Engineer: One leucine on a helix of our target, a chemotaxis protein from Enterobacteriaceae, is surrounded by side chains from both halves of the starting antibody Fv.

The target sequence is: MEFGTWIKKRIAGEEVTLGVPREKQNLNGLILEEAIAFHIAWRERWLTALRENKGHEFDVTQVSSDAVCQVGKWIYNEGATLANHPEYEHFRILHAKFHQCAGKIVALHQKGHFLDAFAAVSNDLMPLSEEVGLSLGALLEASQR

The starting design is: VH: QVQLQESGPGLVKPSETLSLTCTVSGFSDSKLGSHWVRQAPGKGLEWLGVIFYGGSTFYNTPFTSRLTISVDTSKNQFSLKLSSVTAADTAVYYCARSDKGGIGHWGQGTLVTVSS VL: EIVLTQSPDFQSVTPKEKVTITCRASQSVIDGLHWYQQKPDQSPKLLIKHADELVSGIPSRFSGSGSGTDFTLTINSLEAEDAATYYCQQEYSFPLTFGQGTKLEIK

A model of the two together, with the target as the first chain:
């Protein structure tokens, strides 16, 4: 399955296998399938908590930070050696926008603006989540050229 | 202008499933929250649930085992199914949409009577 | 679940007078409280959102105030067409809940 097609299905919640050997999806120690799975798990952890009315358990500053999650740590460490590829900066920017969006949603929920928070998940967060995944796939392809 | 119109049977037998459809027409942002609200004759408003784009749902507590809200984006519709109905489910049913806080867009409502 | 209690349940009022309707929440909803008008045989209409934000197209004689647990809807100079039932509704927590309603009639 192509990276782009697999990423769209996976980000949307489908349980599909990429079918590519691990060595062919390695970005300086970051494995594409594992990175996408981590991204989804991170996204779903706080979304599930918000659905259970536990938004107060999250720190908006931590959620907004693009450097704290495992993918973010890779971006500013092992991933930084890929900065000669324009796809690296594109991915970094999208990943940062995704975290900023998540932080704004958590802040809305903490204020009790639940309808606005969950509408923003649909309108803003989920499209950014897809773009983050697709940009990581594009970086992987560029790294193999 | 967004318009909402409820449709479905006006009479449902006890123990059967109440099924309604809301058709959204005019300019529509399908990413808004889509709600069902009901009002028994002479009574107040009772929120049933909401569905957001992407399928996330929230239901009022008494209805969690009987209520399903779903979306058909190809038809610009969302729907309600309420199983195992009784006379207590007789009400006017409204479909509605929320936008930037509050429930700002409402259908005209449709009376559903549960009777033998 | 957050219970909203409105007061009064019913009020008969004279045109041109000021009308005040209150809504008390069983716990703080911060400003996640909205007001609706429902005329006989009509669907509800959103008047005020987030406690004090007047919705576009709603007459300026309507206003809202309050935060936390105590909220007020005010009609500064009642018009005949304002005869209706008024509901508060909170969006602070699922399930969303409505107050029991306040019916206004014209003397």
């Amino acid at each position: 399955m192509e990276f782009g097609t697999w990423i769209k299905k996976r980000i949307a919640g489908e349980e599909v296998t990429l079918g590519v050997p691990r060595e062919k999806q390695n970005l300086n120690g970051l494995i594409l399938e594992e990175a996408i799975a981590f991204h989804i798990a991170w996204r779903e952890r706080w979304l599930t908590a918000l659905r259970e009315n536990k938004g107060h358990e999250f720190d908006v500053t931590q959620v907004s930070s693009d450097a704290v999650c495992q993918v973010g740590k890779w971006i500013y460490n092992e991933g930084a050696t890929l900065a000669n590829h324009p796809e690296y900066e594109h991915f970094r920017i999208l990943h940062a926008k995704f975290h900023q969006c998540a932080g704004k949603i958590v802040a809305l929920h903490q204020k009790g603006h639940f309808l606005d928070a969950f509408a923003a998940v649909s309108n803003d967060l989920m499209p950014l989540s897809e773009e983050v995944g697709l940009s990581l796939g594009a970086l992987l392809e560029a790294s193999q050229r | 202008q967004v318009q909402l119109q409820e449709s479905g049977p006006g009479l449902v037998k006890p123990s059967e499933t109440l099924s309604l459809t809301c058709t959204v027409s005019g300019f529509s942002d399908s990413k808004l929250g889509s709600h069902w609200v009901r009002q028994a004759p002479g009574k107040g408003l009772e929120w049933l649930g909401v569905i957001f784009y992407g399928g996330s749902t929230f239901y009022n507590t008494p209805f969690t085992s009987r209520l399903t809200i779903s979306v058909d984006t190809s038809k610009n519709q969302f729907s309600l199914k309420l199983s195992s109905v009784t006379a207590a489910d007789t009400a006017v049913y409204y479909c509605a949409r929320s936008d930037k806080g509050g429930i700002g867009h409402w259908g005209q409502g449709t009376l559903v009577t549960v009777s033998s | 679940e957050i219970v909203l209690t409105q007061s009064p349940d019913f009020q008969s009022v004279t045109p041109k007078e000021k009308v005040t309707i209150t809504c008390r929440a069983s716990q703080s909803v911060i400003d996640g409280l909205h007001w609706y008008q429902q005329k006989p045989d009509q669907s509800p209409k959103l008047l005020i959102k987030h406690a004090d934000e007047l919705v576009s197209g709603i007459p300026s004689r309507f206003s809202g105030s309050g935060s936390g647990t105590d909220f007020t809807l005010t009609i500064n100079s009642l018009e005949a067409e304002d005869a209706a039932t008024y509901y508060c509704q909170q969006e602070y927590s699922f399930p969303l809940t409505f107050g029991q309603g306040t019916k206004l009639e014209i003397k």

How do they fit together?

Analyst: Every structure and binding outcome here is a prediction from modelled complexes, not a measurement. Numbering is sequential along each chain; I call antibody residues heavy or light, and all others are the target's.

That leucine is Leu115, and it meets heavy His35, light Glu91, light Phe94 and light Leu96. Nearby, Phe118 lies against heavy Phe52, heavy Phe58 and light Phe94. Around this hydrophobic patch, the antibody makes hydrogen bonds to Arg51, Asn53, His113, Asp116 and Ser122.

Engineer: Would swapping the starting design for the mutant with heavy F58I and light E91S improve our hit?

Analyst: No, it is a large predicted setback. Originally, heavy Phe58 rests on Arg51 and Phe118, while light Glu91 touches His113 and Leu115 and hydrogen-bonds to the backbone of Phe114 and Leu115. The mutant cannot be placed reliably on the target, so its contacts offer no explanation. The start remains the working design.

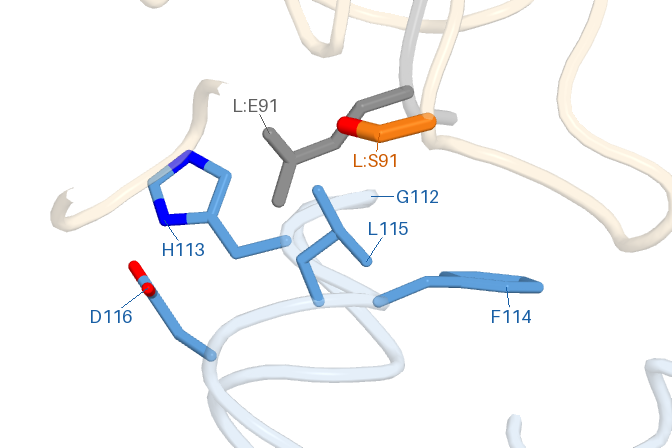
Light E91S beside target Gly112 through Asp116, with the old side chain gray, the new one orange and target residues blue. In every panel, a dashed line is a polar contact in that particular model; the text goes by what most predictions agree on, which may be fewer bonds.

Engineer: Imagine a version that differs only by light S93T. How would its affinity compare?

Analyst: Its predicted affinity is higher. Light Ser93 hydrogen-bonds to Asn53, whereas the threonine leans on Phe114, which light Glu91 now packs against too. The extra methyl group may help cover that aromatic ring. This becomes the working design.

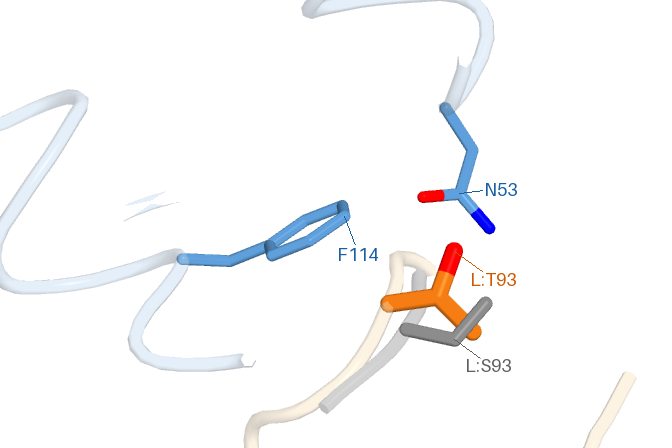
Light S93T with target Asn53 and Phe114.

Engineer: Does heavy F58Y/G101S make the antibody less effective at binding?

Analyst: Yes, it is predicted to be far less effective. The substitutions add a hydroxyl to the ring lying on Arg51 and Phe118, and a side chain to a glycine whose backbone bonds to Asp116. Either might disturb a close fit, but there is no trustworthy structure of the mutant to show how. Neither is kept.

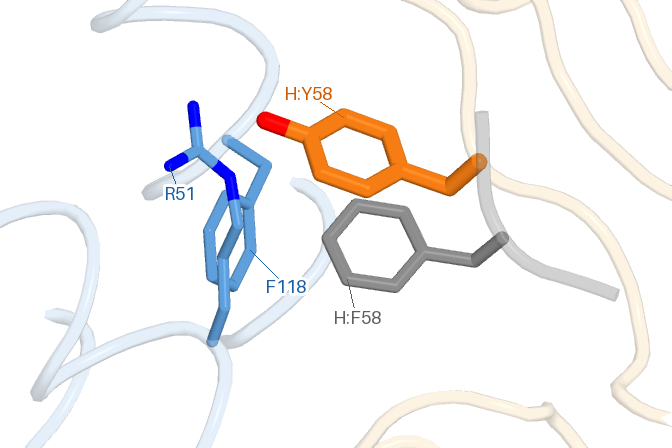
Heavy F58Y with target Arg51 and Phe118.

Engineer: In the model, do heavy F52Q and light F94I together tighten or loosen the complex?

Analyst: They loosen the modelled complex, so the working design stands. Heavy Gln52 keeps Phe118 but loses Ala119. Light Ile94 reaches only Phe114, where the phenylalanine also covers Leu115 and Phe118, and light Thr93 comes off Phe114. Removing both rings probably leaves the hydrophobic patch less well covered.

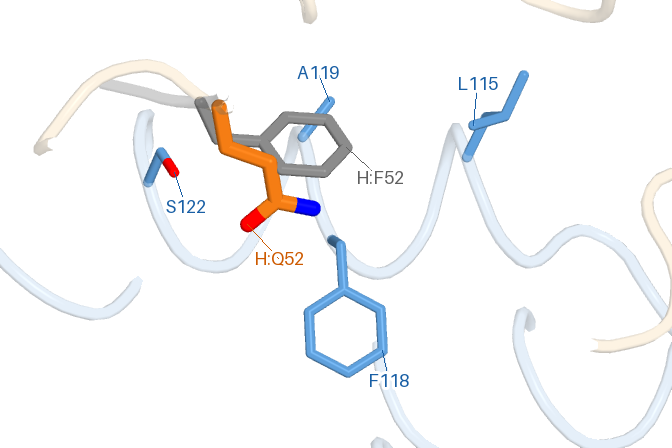
Heavy F52Q with target Leu115, Phe118, Ala119 and Ser122.

Engineer: Is binding worse or better with heavy G33P plus light F94S?

Analyst: Far better, by prediction. Heavy Gly33 has no stable contact, but proline settles against Ala119. Light Ser94 retains Phe114 and gives up Leu115 and Phe118, and light Thr93 loses its packing on Phe114. Meanwhile, heavy Phe52 gains Leu115 and heavy Phe58 gains Phe114.

Proline may stiffen its loop while the small serine makes room for the heavy-chain rings, though their separate contributions are unknown. Both enter the working design.

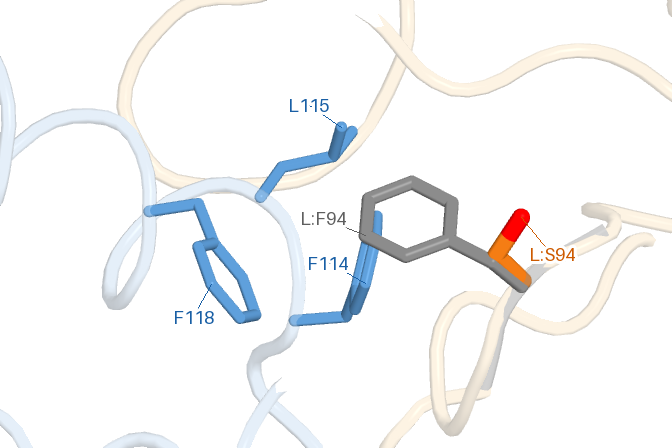
Light F94S with target Phe114, Leu115 and Phe118.

Engineer: Would adopting heavy F52I with light L96I improve our hit?

Analyst: No, the prediction is a major setback, and the pair is dropped. Heavy Phe52 spans Leu115, Phe118 and Ala119, while isoleucine holds only Phe118. Light Ile96 meets Phe114 and Leu115 just as leucine does, and heavy Val50 gains Leu115.

Three backbone hydrogen bonds present in the working design also disappear: heavy Lys31 to Asn123, heavy Thr57 to Arg51, and light Glu91 to Phe114. Losing the broad ring may unsettle the wider interface, although that substitution is not isolated.

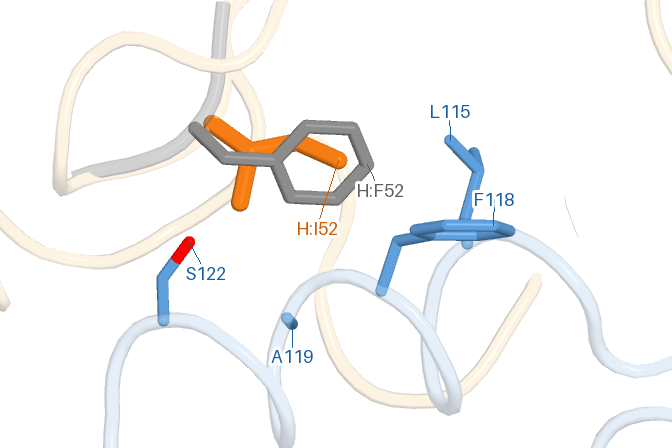
Heavy F52I with target Leu115, Phe118, Ala119 and Ser122.

Engineer: Suppose the only difference is light I30V/E91S. How does affinity compare?

Analyst: Computed affinity is roughly unchanged, and the working design stays. Light Val30 only grazes Lys111, which isoleucine packs against. Light Ser91 keeps the backbone-to-backbone bond with Phe114 and the contact with Leu115, but loses glutamate's packing on Phe114 and its bond to the Leu115 backbone. It also removes a negative charge near Asp116, which may offset those losses.

This tolerance points toward heavy F58I as the trouble in the earlier pairing, though the surrounding design differs.

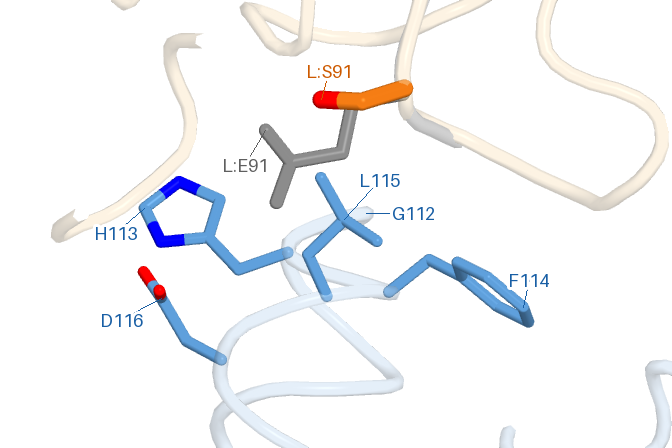
Light E91S with target Gly112, His113, Phe114, Leu115 and Asp116.

Engineer: Does heavy Y53S render the binder less effective?

Analyst: No, it is predicted to be about equally effective. Heavy Tyr53 merely brushes Ser122 and Asn123, while serine hydrogen-bonds to Asn123. Such a bond may gain little because it replaces bonds to water. The working design is unchanged.

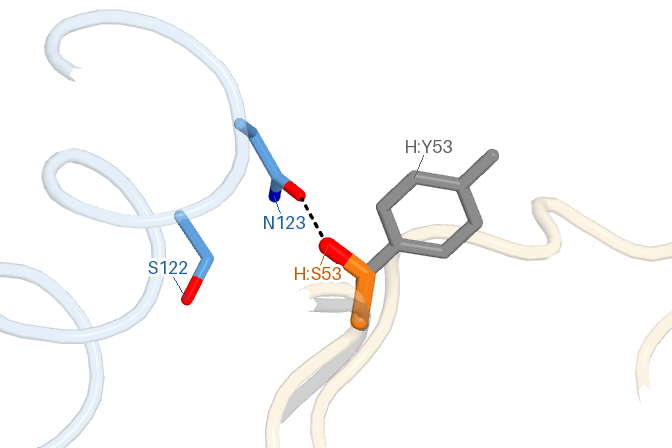
Heavy Y53S with target Ser122 and Asn123.

Engineer: Does light I30V alone tighten or loosen the complex?

Analyst: Neither; the modelled complex holds about as well. Here valine lies against Lys111 as isoleucine does, so the extra carbon seems dispensable. Light Ile30 stays.

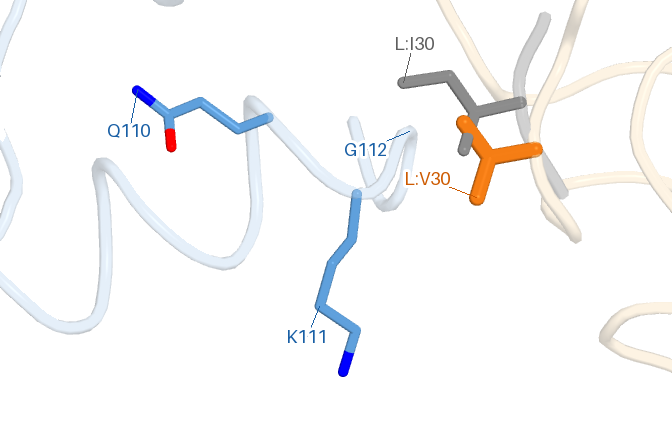
Light I30V with target Gln110, Lys111 and Gly112.

Engineer: Is binding worse or better with heavy D29N/Y53S/G54L and light L96I?

Analyst: Predicted binding is better, and all four join the working design. Heavy Gly54 hardly reaches Ser122, whereas leucine packs against both Ser122 and Met126. Heavy Ser53 again bonds to Asn123, and heavy position 29 has no lasting contact before or after. Light Ile96 retains Phe114 and Leu115, and heavy Val50 gains Leu115, although light Glu91 loses its hydrogen bonds to the Phe114 and Leu115 backbone.

Leucine against methionine is a plausible hydrophobic gain, especially as heavy Y53S alone is neutral, but the credit belongs to the group.

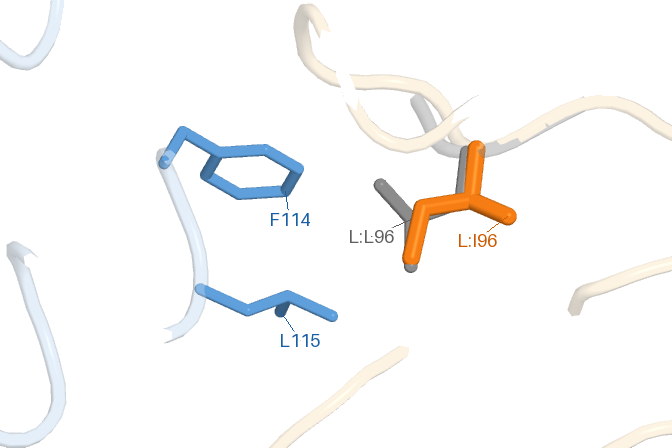
Light L96I with target Phe114 and Leu115.

Engineer: Would switching to heavy F52I/F58L with light I30T/E91R be an improvement?

Analyst: No, it is a severe setback in the model and is not carried forward. Heavy Ile52 keeps all three of the ring's partners this time, but heavy Leu58 loses Arg51 and light Thr30 leaves Lys111. Heavy Lys31 lets go of Asn123, and heavy Pro33 of Ala119.

Light Arg91 still touches Leu115 and removes the like-charge pairing with Asp116. Heavy Lys100 gains a salt bridge to Asp116, and light Ser94 a backbone bond to Asn53. Those polar gains apparently cannot make up for the scattered losses.

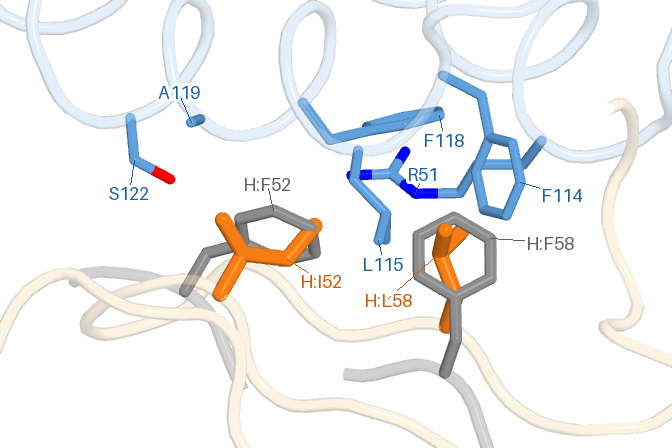
Heavy F52I/F58L with target Arg51, Phe114, Leu115, Phe118, Ala119 and Ser122.

Engineer: Picture the working design with only light I96Y added. Where does its affinity fall?

Analyst: Its expected affinity is much lower, so isoleucine stays. Light Ile96 touches Phe114 and Leu115, but tyrosine keeps only Leu115. Heavy Phe58 and light Ser94 also lose Phe114. Light Thr93 picks it up, and light Glu91 no longer sits close to Asp116, yet neither change compensates. The bulky ring probably crowds the junction where the two chains hold Phe114.

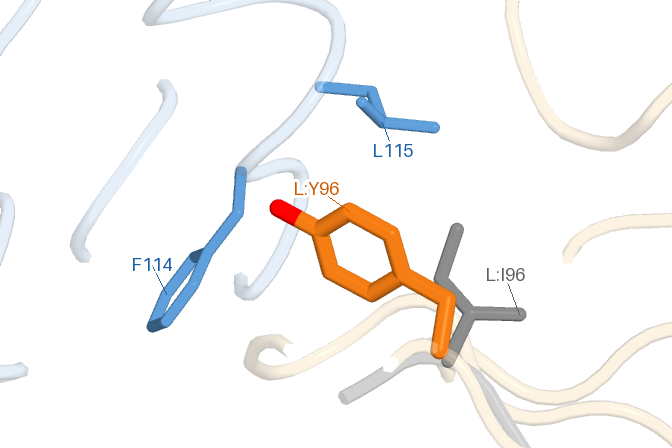
Light I96Y with target Phe114 and Leu115.

Engineer: Does light H50T/T93S make binding less effective?

Analyst: No, it is about as effective in the prediction, and the working design stands. Light His50 rests on His113, which threonine only skims. At light position 93, threonine and serine both make just glancing contact with Asn53 and Phe114. Threonine's earlier advantage may have faded along with its packing on Phe114.

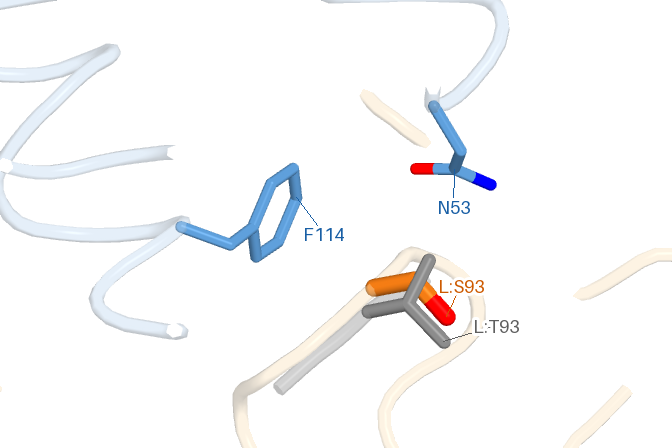
Light T93S with target Asn53 and Phe114.

Engineer: Does heavy F52I/F58Y/S98Y with light G32A tighten or loosen the complex?

Analyst: It loosens the computed complex, and none of it is kept. Heavy Ile52 holds only Phe118. Heavy Tyr58 keeps Phe114 and bonds to the Arg51 backbone, but stops packing on Arg51 and Phe118. Heavy Tyr98 covers Leu115, Asp116 and Ala119 and bonds to Asp116, where serine scarcely reaches Leu115. Light position 32 remains marginal.

Heavy Asn29 gains a bond to Asn123 and heavy Leu32 meets Ala119, while heavy Lys31 trades Asn123 for Ser122 and heavy His35 loses Leu115. The new contacts seem to be worth less than the central packing given up.

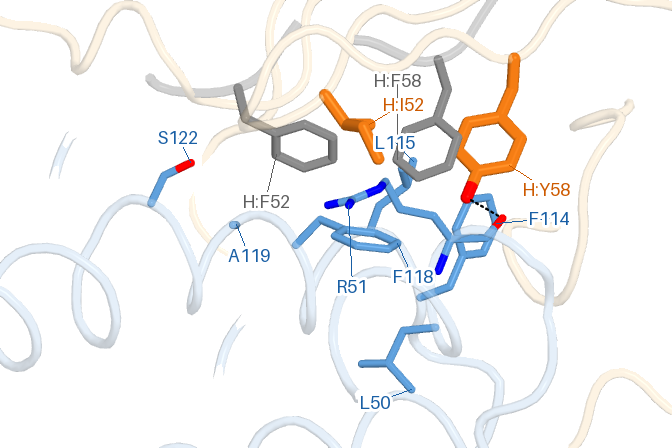
Heavy F52I/F58Y with target residues including Arg51, Phe114, Leu115, Phe118 and Ala119.

Engineer: Is binding worse or better with heavy F52L and light Y92A/S94A/I96W?

Analyst: Predicted binding is far worse, so the working design holds. Heavy Leu52 loses Leu115 and Ala119, and light Ala94 loses Phe114. Light Ala92 still meets Gly112, and light Trp96 still meets Phe114 and Leu115. Heavy Phe58 comes off Phe114, and heavy Thr57 loses its bond to Arg51.

Backbone bonds form from heavy Gly101 to Asp116 and light Glu91 to Phe114, and light Ile30 gains Gly112, without rescuing it. A missing ring at heavy 52 and excess bulk at light 96 would both fit the earlier mutants, but their effects cannot be separated here.

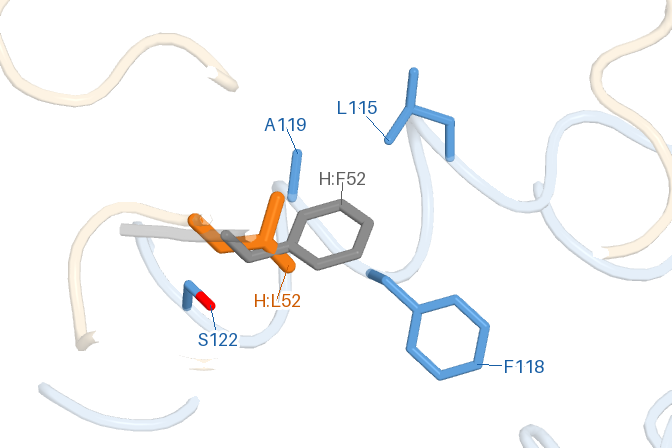
Heavy F52L with target Leu115, Phe118, Ala119 and Ser122.

Engineer: Which design comes out best overall?

Analyst: The one carrying heavy D29N/G33P/Y53S/G54L and light S93T/F94S/L96I. It is predicted to bind far better than the start, and its interface is modelled with confidence.

Its sequence is: VH: QVQLQESGPGLVKPSETLSLTCTVSGFSNSKLPSHWVRQAPGKGLEWLGVIFSLGSTFYNTPFTSRLTISVDTSKNQFSLKLSSVTAADTAVYYCARSDKGGIGHWGQGTLVTVSS VL: EIVLTQSPDFQSVTPKEKVTITCRASQSVIDGLHWYQQKPDQSPKLLIKHADELVSGIPSRFSGSGSGTDFTLTINSLEAEDAATYYCQQEYTSPITFGQGTKLEIK

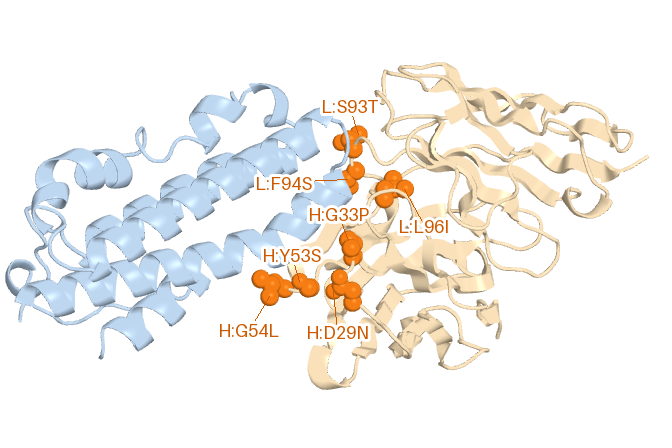
The whole final complex, with the target pale blue, the binder pale orange and side chains that differ from the start as orange spheres.

Engineer: What does this target want from a binder?

Analyst: The predictions favor closely fitted hydrophobic cover over Phe114, Leu115, Phe118 and Ala119. Phenylalanines at heavy 52 and 58 supply much of it, supported by heavy His35, heavy Val50 and a medium aliphatic side chain at light 96. Proline at heavy 33 paired with serine at light 94 gives the largest predicted gain.

At the rim, the favored design has heavy Leu54 reaching Met126, heavy Ser53 bonding to Asn123, and backbone bonds from heavy Lys31, Thr57 and Lys100 to target Asn123, Arg51 and Asp116, respectively. Light positions 30, 50, 91 and 93 tolerate some smaller residues, depending on their surroundings.

The predictions argue against a large aromatic at light 96. They also caution against replacing heavy Phe52 or heavy Phe58: every mutant that does so fares worse, even when it adds polar contacts, although each carries other substitutions too.